Antibody Fv variants against a Lactobacillales peroxiredoxin

The target is a peroxiredoxin from Lactobacillales: MKLVLGENGVELVHPAGNWHLKQTIGYSPVEALVASVAACSIYVYKNILENSGIAFELVDATVNYERDADKKAQPVSEITINFEMKVAAADQKKASRALRLIAPNCPVIQTLDASVVVEETVSFVD

The starting Fv is: VH: QITLKESGPTLVKPTQTLTLTCTFSGFSLSERKVGMSWIRQPPGKALEWLALIFSDDDVINNPSLKSRLTVTKDTSKNQVVLTMTNMDPVDTATYYCARKYGGNHPDYWGQGTLVTVSS VL: DIQMTQSPSSLSTSVGDRVTITCRASQGSLNVFAWYQQKPGKAPKLLIYEVTKLQSGVASRFSGSGSGTDFTFTISSLQPEDVATYFCQQADIDTSTFGQGTKLEIK

Modelled complex:
């Protein structure tokens, strides 16, 4: 992977179009890190549900984060991910329980320092 | 420092209901990713998982026993209570409570309490 | 519904020897897997969690490996204080299964 410094900041070079790693015209480096945690979590959650025979449709996922204001670099201290899912009522309780298995099976989360809190939630829609 | 201790009767007659209390310190069951397990071990035999309870009051019971088990918590007293109905001599075992943190594996265990079921 | 087959059921070996214990699950899981040490009259002590991770305060001679249905616990150089029974555990979304144990002795 190549990164370049363009007139509007750092870009990750890609044949389909460069990724702008600058807030407003793209996502900041911190936001890209948080997005990678969320994306990995989506893939892991999908695999857990498939392996458990639970039919589902992911409507979307929303990720938020906080930074530790008490440290000079203000590192990410907490990441929260909510999955909006269509799951049959009979399977919804098992799908909620499966959230606890995401972190052990997500290489991106496992790469984070243990002090970073990652929380997963699910909302079911019709 | 994290401690857990099981308390309750050590002798129960067949058909009676067993009630065990786990009292803990050094953590709170209101913390995220924390759960409490009940596990038993018949003398000389393998460990058998009984139940889990989490901070949101979700309870998962061992399917083979689920009609007999009730698990509740009192977060303000740092207690989790196991109730098991219709006790039988085959239920004679050491009963443990154990904390789960960050996964589905117990990391801190109580010392256990031996419950004997006999007439 | 997962069956755990732990082998061997007992093992007698010498101080300094490498010890290997295996667990096989009847079906694959999500790699939520742990190893415990239990001494007589004591509660189990967690040694290895999430297949390979060493619990805090556990000696580095203990290790775990494996994936899918086959998991291995290793003591690189057996010490006298390692005499105990060892158990594996696997967990899924709403079930947890322990192996039957391996009794480890020094000859």
């Amino acid at each position: 992977m190549k990164l370049v410094l363009g007139e509007n900041g750092v870009e990750l070079v890609h044949p389909a179009g460069n990724w702008h790693l600058k807030q407003t015209i793209g996502y900041s480096p911190v936001e890209a890190l948080v997005a990678s945690v969320a994306a990995c979590s989506i893939y892991v959650y999908k695999n857990i549900l498939e392996n458990s025979g639970i039919a589902f449709e992911l409507v979307d996922a929303t990720v938020n984060y906080e930074r530790d204001a008490d440290k000079k670099a203000q590192p990410v201290s907490e990441i929260t991910i909510n999955f909006e899912m269509k799951v049959a009522a009979a399977d919804q309780k098992k799908a909620s329980r499966a959230l606890r298995l995401i972190a052990p099976n997500c290489p991106v989360i496992q790469t984070l320092d243990a002090s970073v809190v990652v929380e997963e939630t699910v909302s079911f829609v019709d | 420092q994290i401690t857990l201790k099981e308390s309750g009767p050590t002798l129960v007659k067949p058909t009676q209901t067993l009630t065990l209390t786990c009292t803990f310190s050094g953590f709170s069951l209101s913390e995220r990713k924390v759960g409490m397990s009940w596990i038993r071990q018949p003398p000389g035999k393998a460990l058998e998982w009984l139940a889990l309870i989490f901070s949101d009051d979700d309870v998962i019971n061992n399917p083979s026993l689920k009609s007999r088990l009730t698990v509740t918590k009192d977060t303000s007293k740092n207690q989790v209570v196991l109730t098991m109905t219709n006790m039988d001599p085959v239920d004679t075992a050491t009963y443990y409570c154990a904390r789960k943190y960050g996964g589905n594996h117990p990391d801190y265990w109580g010392q256990g309490t031996l419950v004997t079921v006999s007439s | 519904d997962i069956q755990m087959t732990q082998s061997p059921s007992s093992l007698s070996t010498s101080v300094g020897d490498r010890v290997t214990i295996t667990c096989r699950a009847s079906q694959g899981s999500l790699n939520v897997f742990a190893w415990y040490q239990q001494k007589p009259g004591k509660a189990p002590k967690l040694l290895i969690y999430e297949v390979t991770k060493l619990q805090s305060g556990v000696a580095s001679r203990f290790s775990g490996s494996g994936s899918g249905t086959d998991f291995t616990f290793t003591i690189s150089s057996l010490q006298p204080e390692d005499v105990a029974t060892y158990f594996c555990q696997q967990a899924d979304i709403d079930t947890s299964t322990f192996g039957q144990g391996t009794k480890l002795e020094i000859k």

Nothing here has been assayed, and every structure and effect on binding is a model's prediction.

The first design makes the change L:Asp94Tyr in CDR-L3 (H: and L: mark the binder's chains, each numbered sequentially; target residues have no prefix). The aspartate only grazes Lys94 and Arg97. In the mutant, predicted binding is greatly diminished. The model cannot place the Fv reliably, perhaps because a bulky ring suits these basic neighbours less than a small acid.

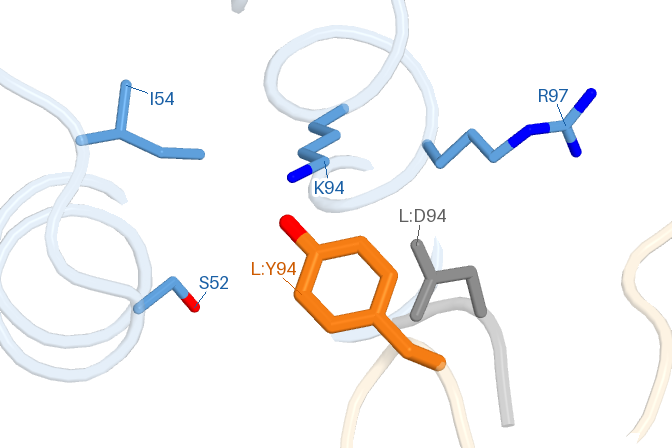
L:Asp94Tyr beside Ser52, Ile54, Lys94 and Arg97, with the old side chain gray, the new one orange and target residues blue. The close-ups each come from a single predicted structure, whose polar contacts are dashed; a bond that most other predictions lack is treated as absent in the text.

Next come H:Asp58Trp and L:Ile93Glu. The CDR-H2 aspartate forms salt bridges with Arg97 and Arg100, while the isoleucine rests against the helical residues Ile48, Lys94, Arg97, Ala98 and Leu101. With the start as the baseline, the pair sharply lowers predicted affinity. No dependable complex emerges; losing the salt bridges or charging a largely nonpolar contact could each be responsible.

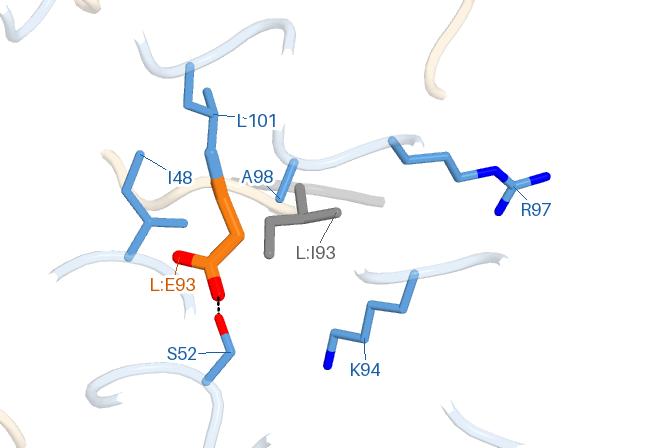
L:Ile93Glu among Ile48, Lys94, Arg97, Ala98 and Leu101.

L:Ile93Tyr alone puts an aromatic ring at that same contact. Versus the baseline, predicted binding is far weaker. The pose is uncertain, but the space probably cannot accommodate tyrosine.

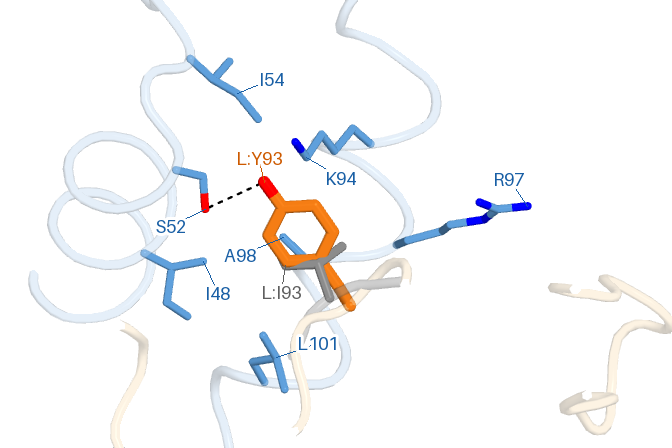
L:Ile93Tyr with Ile48, Ile54, Arg97, Ala98 and Leu101.

H:Arg32Ile replaces a CDR-H1 arginine that lies against Glu119 and pairs with its charge, and L:Glu50Asp shortens a CDR-L2 residue touching Pro104. The double mutant's modelled binding is much diminished. No arrangement is trustworthy, though losing the salt bridge is a plausible cost.

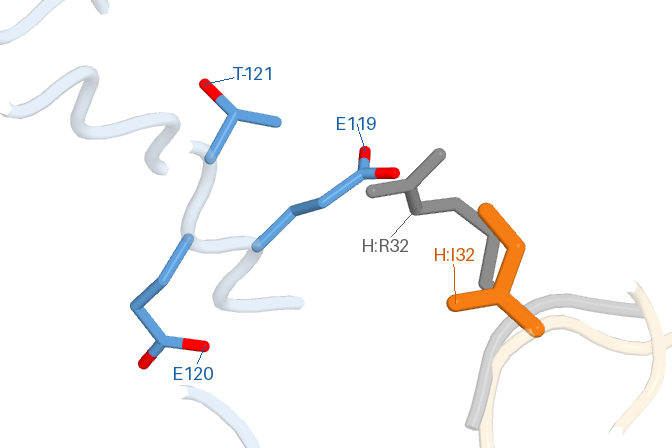
H:Arg32Ile near Glu119, Glu120 and Thr121.

Another design pairs L:Glu50Asp with L:Asn31Glu, at a CDR-L1 position that brushes Asn105. Relative to the baseline, this lowers predicted affinity. Placement is again uncertain, so the effects of shorter reach and added negative charge cannot be separated.

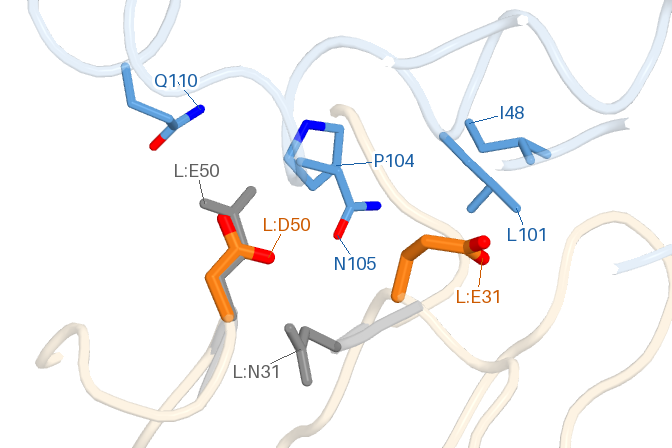
L:Asn31Glu and L:Glu50Asp, laid onto the baseline's pose, near Pro104, Asn105 and Gln110.

H:Lys33Val replaces a CDR-H1 lysine that hydrogen-bonds to the backbone of Val118, in a strand. Against the baseline, computed binding is far weaker. The model settles on no clear complex, probably because valine's side chain has neither the reach nor the donor group for that bond.

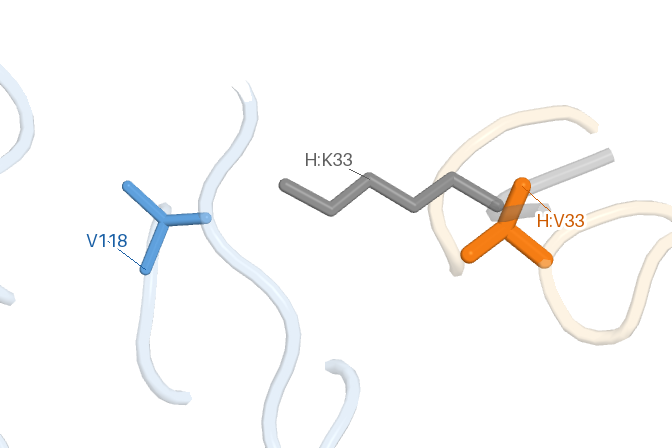
H:Lys33Val beside Val118.

L:Glu50Asn and L:Ile93Leu together alter the Pro104 contact and the contact around Ala98 and Leu101. This mutant's predicted binding is greatly diminished. Without a reliable pose the cause stays open, although position L:93 may be sensitive even to how its side chain branches.

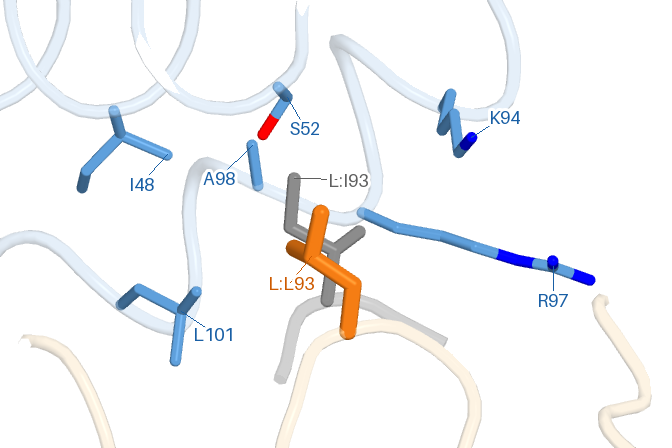
L:Ile93Leu among Ile48, Lys94, Arg97, Ala98 and Leu101.

L:Leu30Tyr enlarges a CDR-L1 residue that touches Ile48 and hydrogen-bonds through its backbone to Asn105. With the start still the baseline, it raises predicted affinity. Tyrosine keeps both contacts and also reaches Leu101. Covering more nonpolar surface apparently outweighs the loss of the salt bridges from H:Asp56 and H:Asp58 to Arg100. This design becomes the baseline.

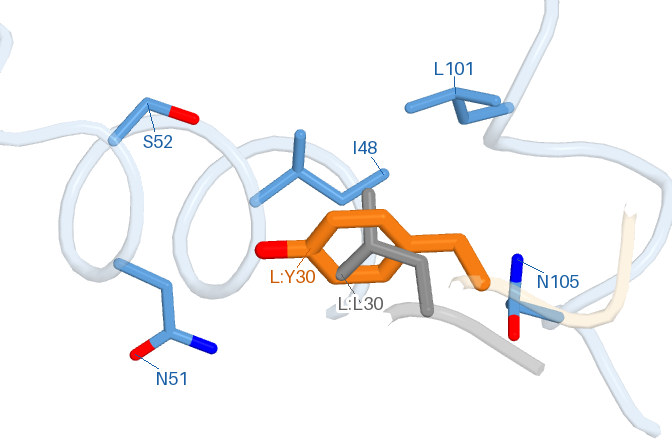
L:Leu30Tyr with Ile48, Asn51, Ser52, Leu101 and Asn105.

H:Phe54Leu trims a CDR-H2 ring lying against Arg100, while L:Asp92Gly removes a CDR-L3 acid that skims Leu101. Versus the baseline, predicted binding is stronger. H:Leu54 meets Arg100 only lightly, but the L:Gly92 backbone hydrogen-bonds to it, and L:Val32 now contacts Pro104. The light chain may sit closer without the acid, though neither change is tested alone. Both carry forward.

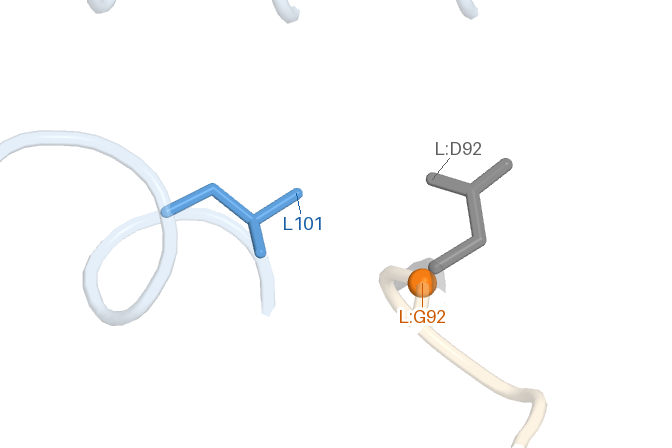
L:Asp92Gly beside Leu101.

The next design combines L:Asn31Tyr and L:Glu50Tyr. In the baseline both old residues touch Pro104, and the asparagine hydrogen-bonds to Asn105. The mutant's computed binding is diminished. L:Tyr50 still meets Pro104, but L:Tyr31 scarcely reaches Asn105, and L:Tyr30 loses its backbone bond to Asn105 while gaining a hydrogen bond to Asn47. Disrupted bonding at Asn105 is the likely cost.

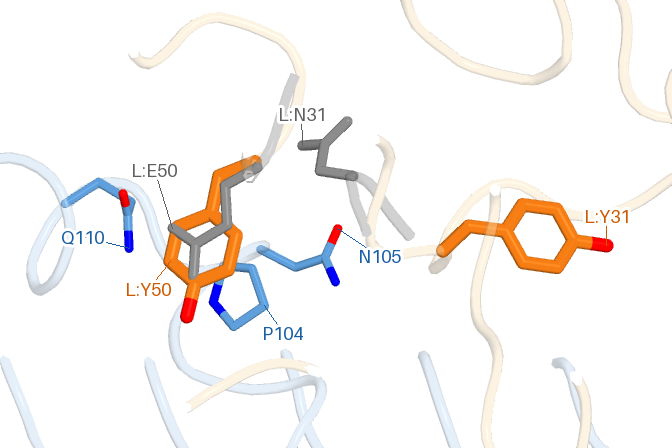
L:Asn31Tyr and L:Glu50Tyr near Pro104, Asn105 and Gln110.

L:Glu50Lys reverses the charge of the side chain lying against Pro104. Compared with the baseline, it lowers predicted affinity steeply, and the Fv has no reliable placement. A positive charge may be unwelcome near this basic face, but the proline contact alone does not explain the loss.

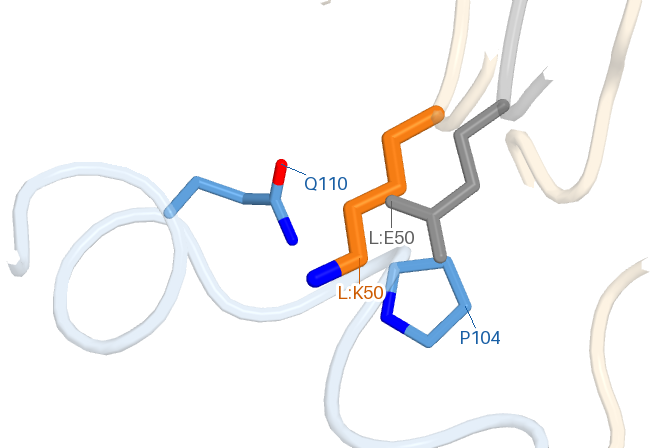
L:Glu50Lys near Pro104 and Gln110.

H:Ile60Leu alters a CDR-H2 contact with Arg97, and H:Lys100Leu replaces a CDR-H3 lysine close to the target's Arg100. Against the baseline, modelled binding is stronger. H:Leu60 keeps the Arg97 contact, while H:Leu100 has no lasting contact with the target. Relief of charge repulsion is a plausible reason, though the pair does not isolate it. Both changes enter the baseline.

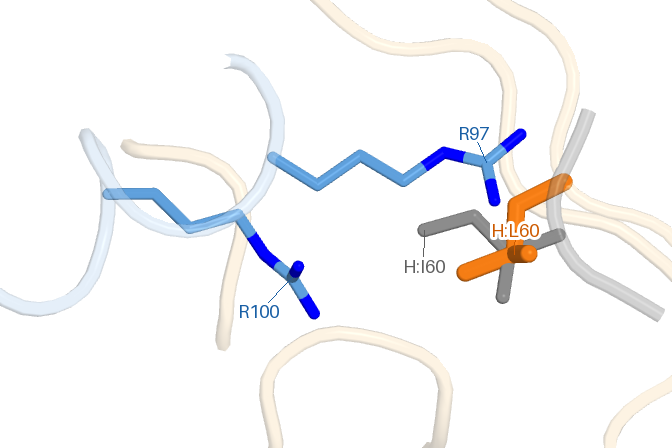
H:Ile60Leu beside Arg97 and Arg100.

H:Ser55Arg comes with L:Tyr30Phe. The CDR-H2 serine has no consistent target partner, whereas the tyrosine touches Ile48 and Asn105 and bonds to the latter through its backbone. The mutant's predicted binding is roughly preserved. L:Phe30 keeps that bond and lies against Ile48 and Asn51. New salt bridges join H:Arg55 to Glu119 and H:Lys33 to Glu120, but H:Asp58 loses its packing and salt bridge with Lys93. Gains and losses may cancel, and the baseline stands.

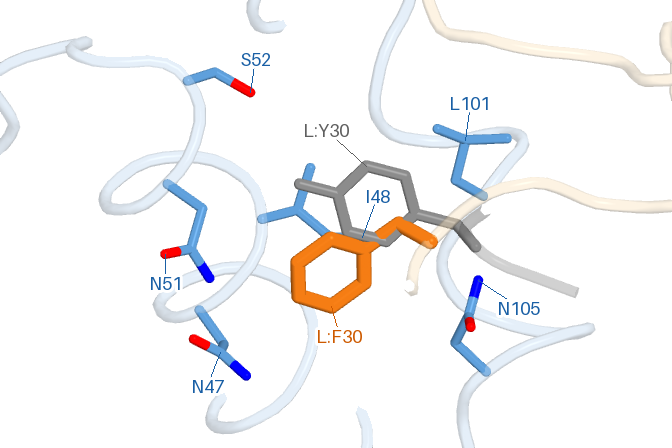
L:Tyr30Phe with Asn47, Ile48, Asn51, Leu101 and Asn105.

L:Asp94Tyr returns on this baseline, where the aspartate forms a salt bridge with Arg97. It greatly lowers predicted affinity. The tyrosine leans on Lys94 instead, which apparently cannot substitute for a small acid beside these basic residues.

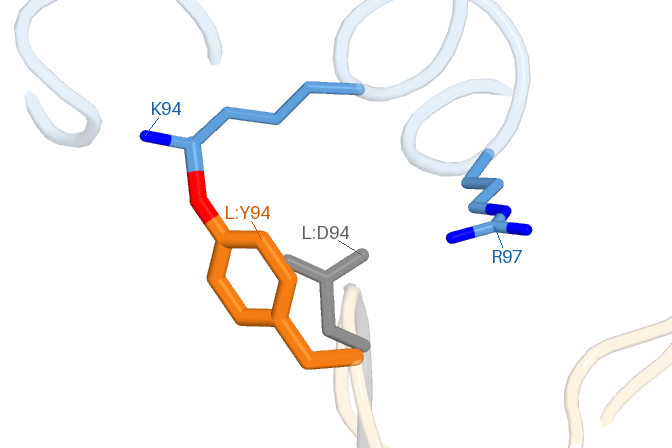
L:Asp94Tyr beside Lys94 and Arg97.

H:Gly103Glu and L:Ala91Trp enlarge a CDR-H3 glycine whose backbone bonds to Arg100 and a CDR-L3 alanine just touching Arg100 and Leu101. Versus the baseline, computed binding is weaker. The glutamate keeps the bond and rests against Arg100, which the tryptophan only grazes. H:Lys33 gains a salt bridge to Glu120, but L:Asp94 loses its bridge to Arg97 and L:Tyr30 its packing against Asn105. The added bulk may shift the light chain.

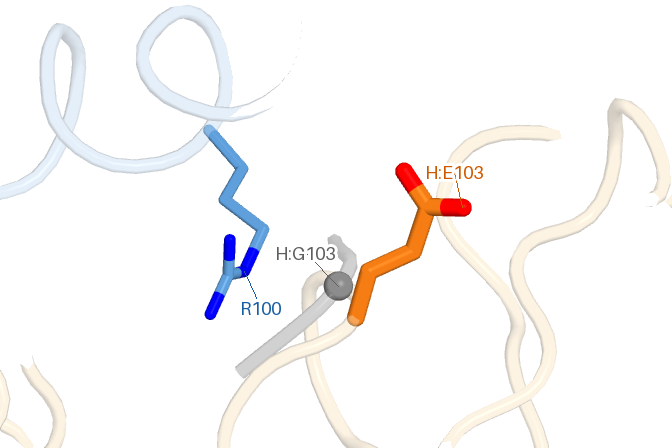
H:Gly103Glu beside Arg100.

H:Leu60Ile restores isoleucine at the Arg97 contact, and L:Tyr30Phe removes the hydroxyl from the ring touching Ile48 and Asn105. This mutant's predicted binding is enhanced. H:Ile60 still meets Arg97, and L:Phe30 covers Ile48, Asn51 and Leu101 while keeping its backbone bond, although L:Asp94 loses its salt bridge. The ring may fit more snugly, but it brings no net gain alongside H:Ser55Arg, so neither change earns sole credit. Both are kept.

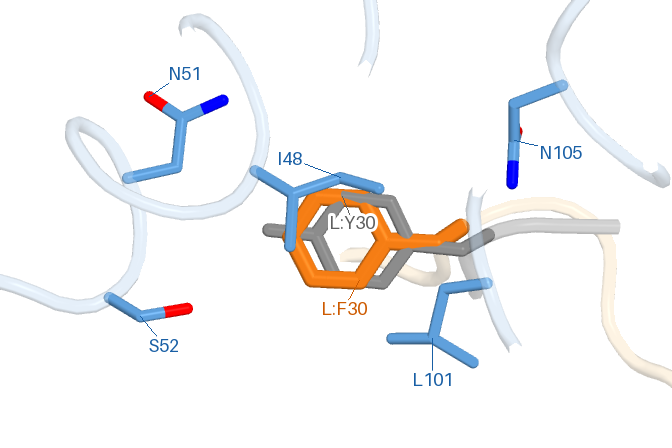
L:Tyr30Phe with Ile48, Asn51, Ser52, Leu101 and Asn105.

This design is the best overall, with a confidently modelled interface and far stronger predicted binding than the start. Its net changes are H:Phe54Leu, H:Lys100Leu, L:Leu30Phe and L:Asp92Gly.

Its sequence is: VH: QITLKESGPTLVKPTQTLTLTCTFSGFSLSERKVGMSWIRQPPGKALEWLALILSDDDVINNPSLKSRLTVTKDTSKNQVVLTMTNMDPVDTATYYCARLYGGNHPDYWGQGTLVTVSS VL: DIQMTQSPSSLSTSVGDRVTITCRASQGSFNVFAWYQQKPGKAPKLLIYEVTKLQSGVASRFSGSGSGTDFTFTISSLQPEDVATYFCQQAGIDTSTFGQGTKLEIK

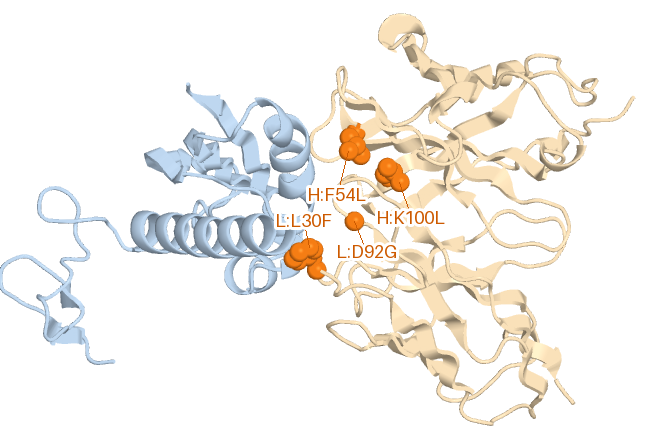
The whole final complex, with the target pale blue, the binder pale orange and side chains that differ from the start as orange spheres.

On this target, the predictions favor fitted nonpolar side chains against the helices: an aromatic ring at L:30 over Ile48 and Leu101, and isoleucine at L:93 against Lys94, Arg97 and Ala98. Near Arg97 they favor keeping the acids L:Asp94 and H:Asp58, with an aliphatic residue at H:60. Along the strand from Val118 to Glu120 they favor long basic side chains, H:Lys33 most clearly and probably H:Arg32.

Around Arg100, the preferred designs use backbone hydrogen bonds from glycines at L:92 and H:103, with leucine at H:54 and no positive charge at H:100, although that evidence comes from paired changes. They also keep L:Glu50 against Pro104 and preserve the CDR-L1 bonding to Asn105. The predictions argue against tyrosine at L:93 or L:94, lysine at L:50, valine at H:33, and enlarging H:103 and L:91 together.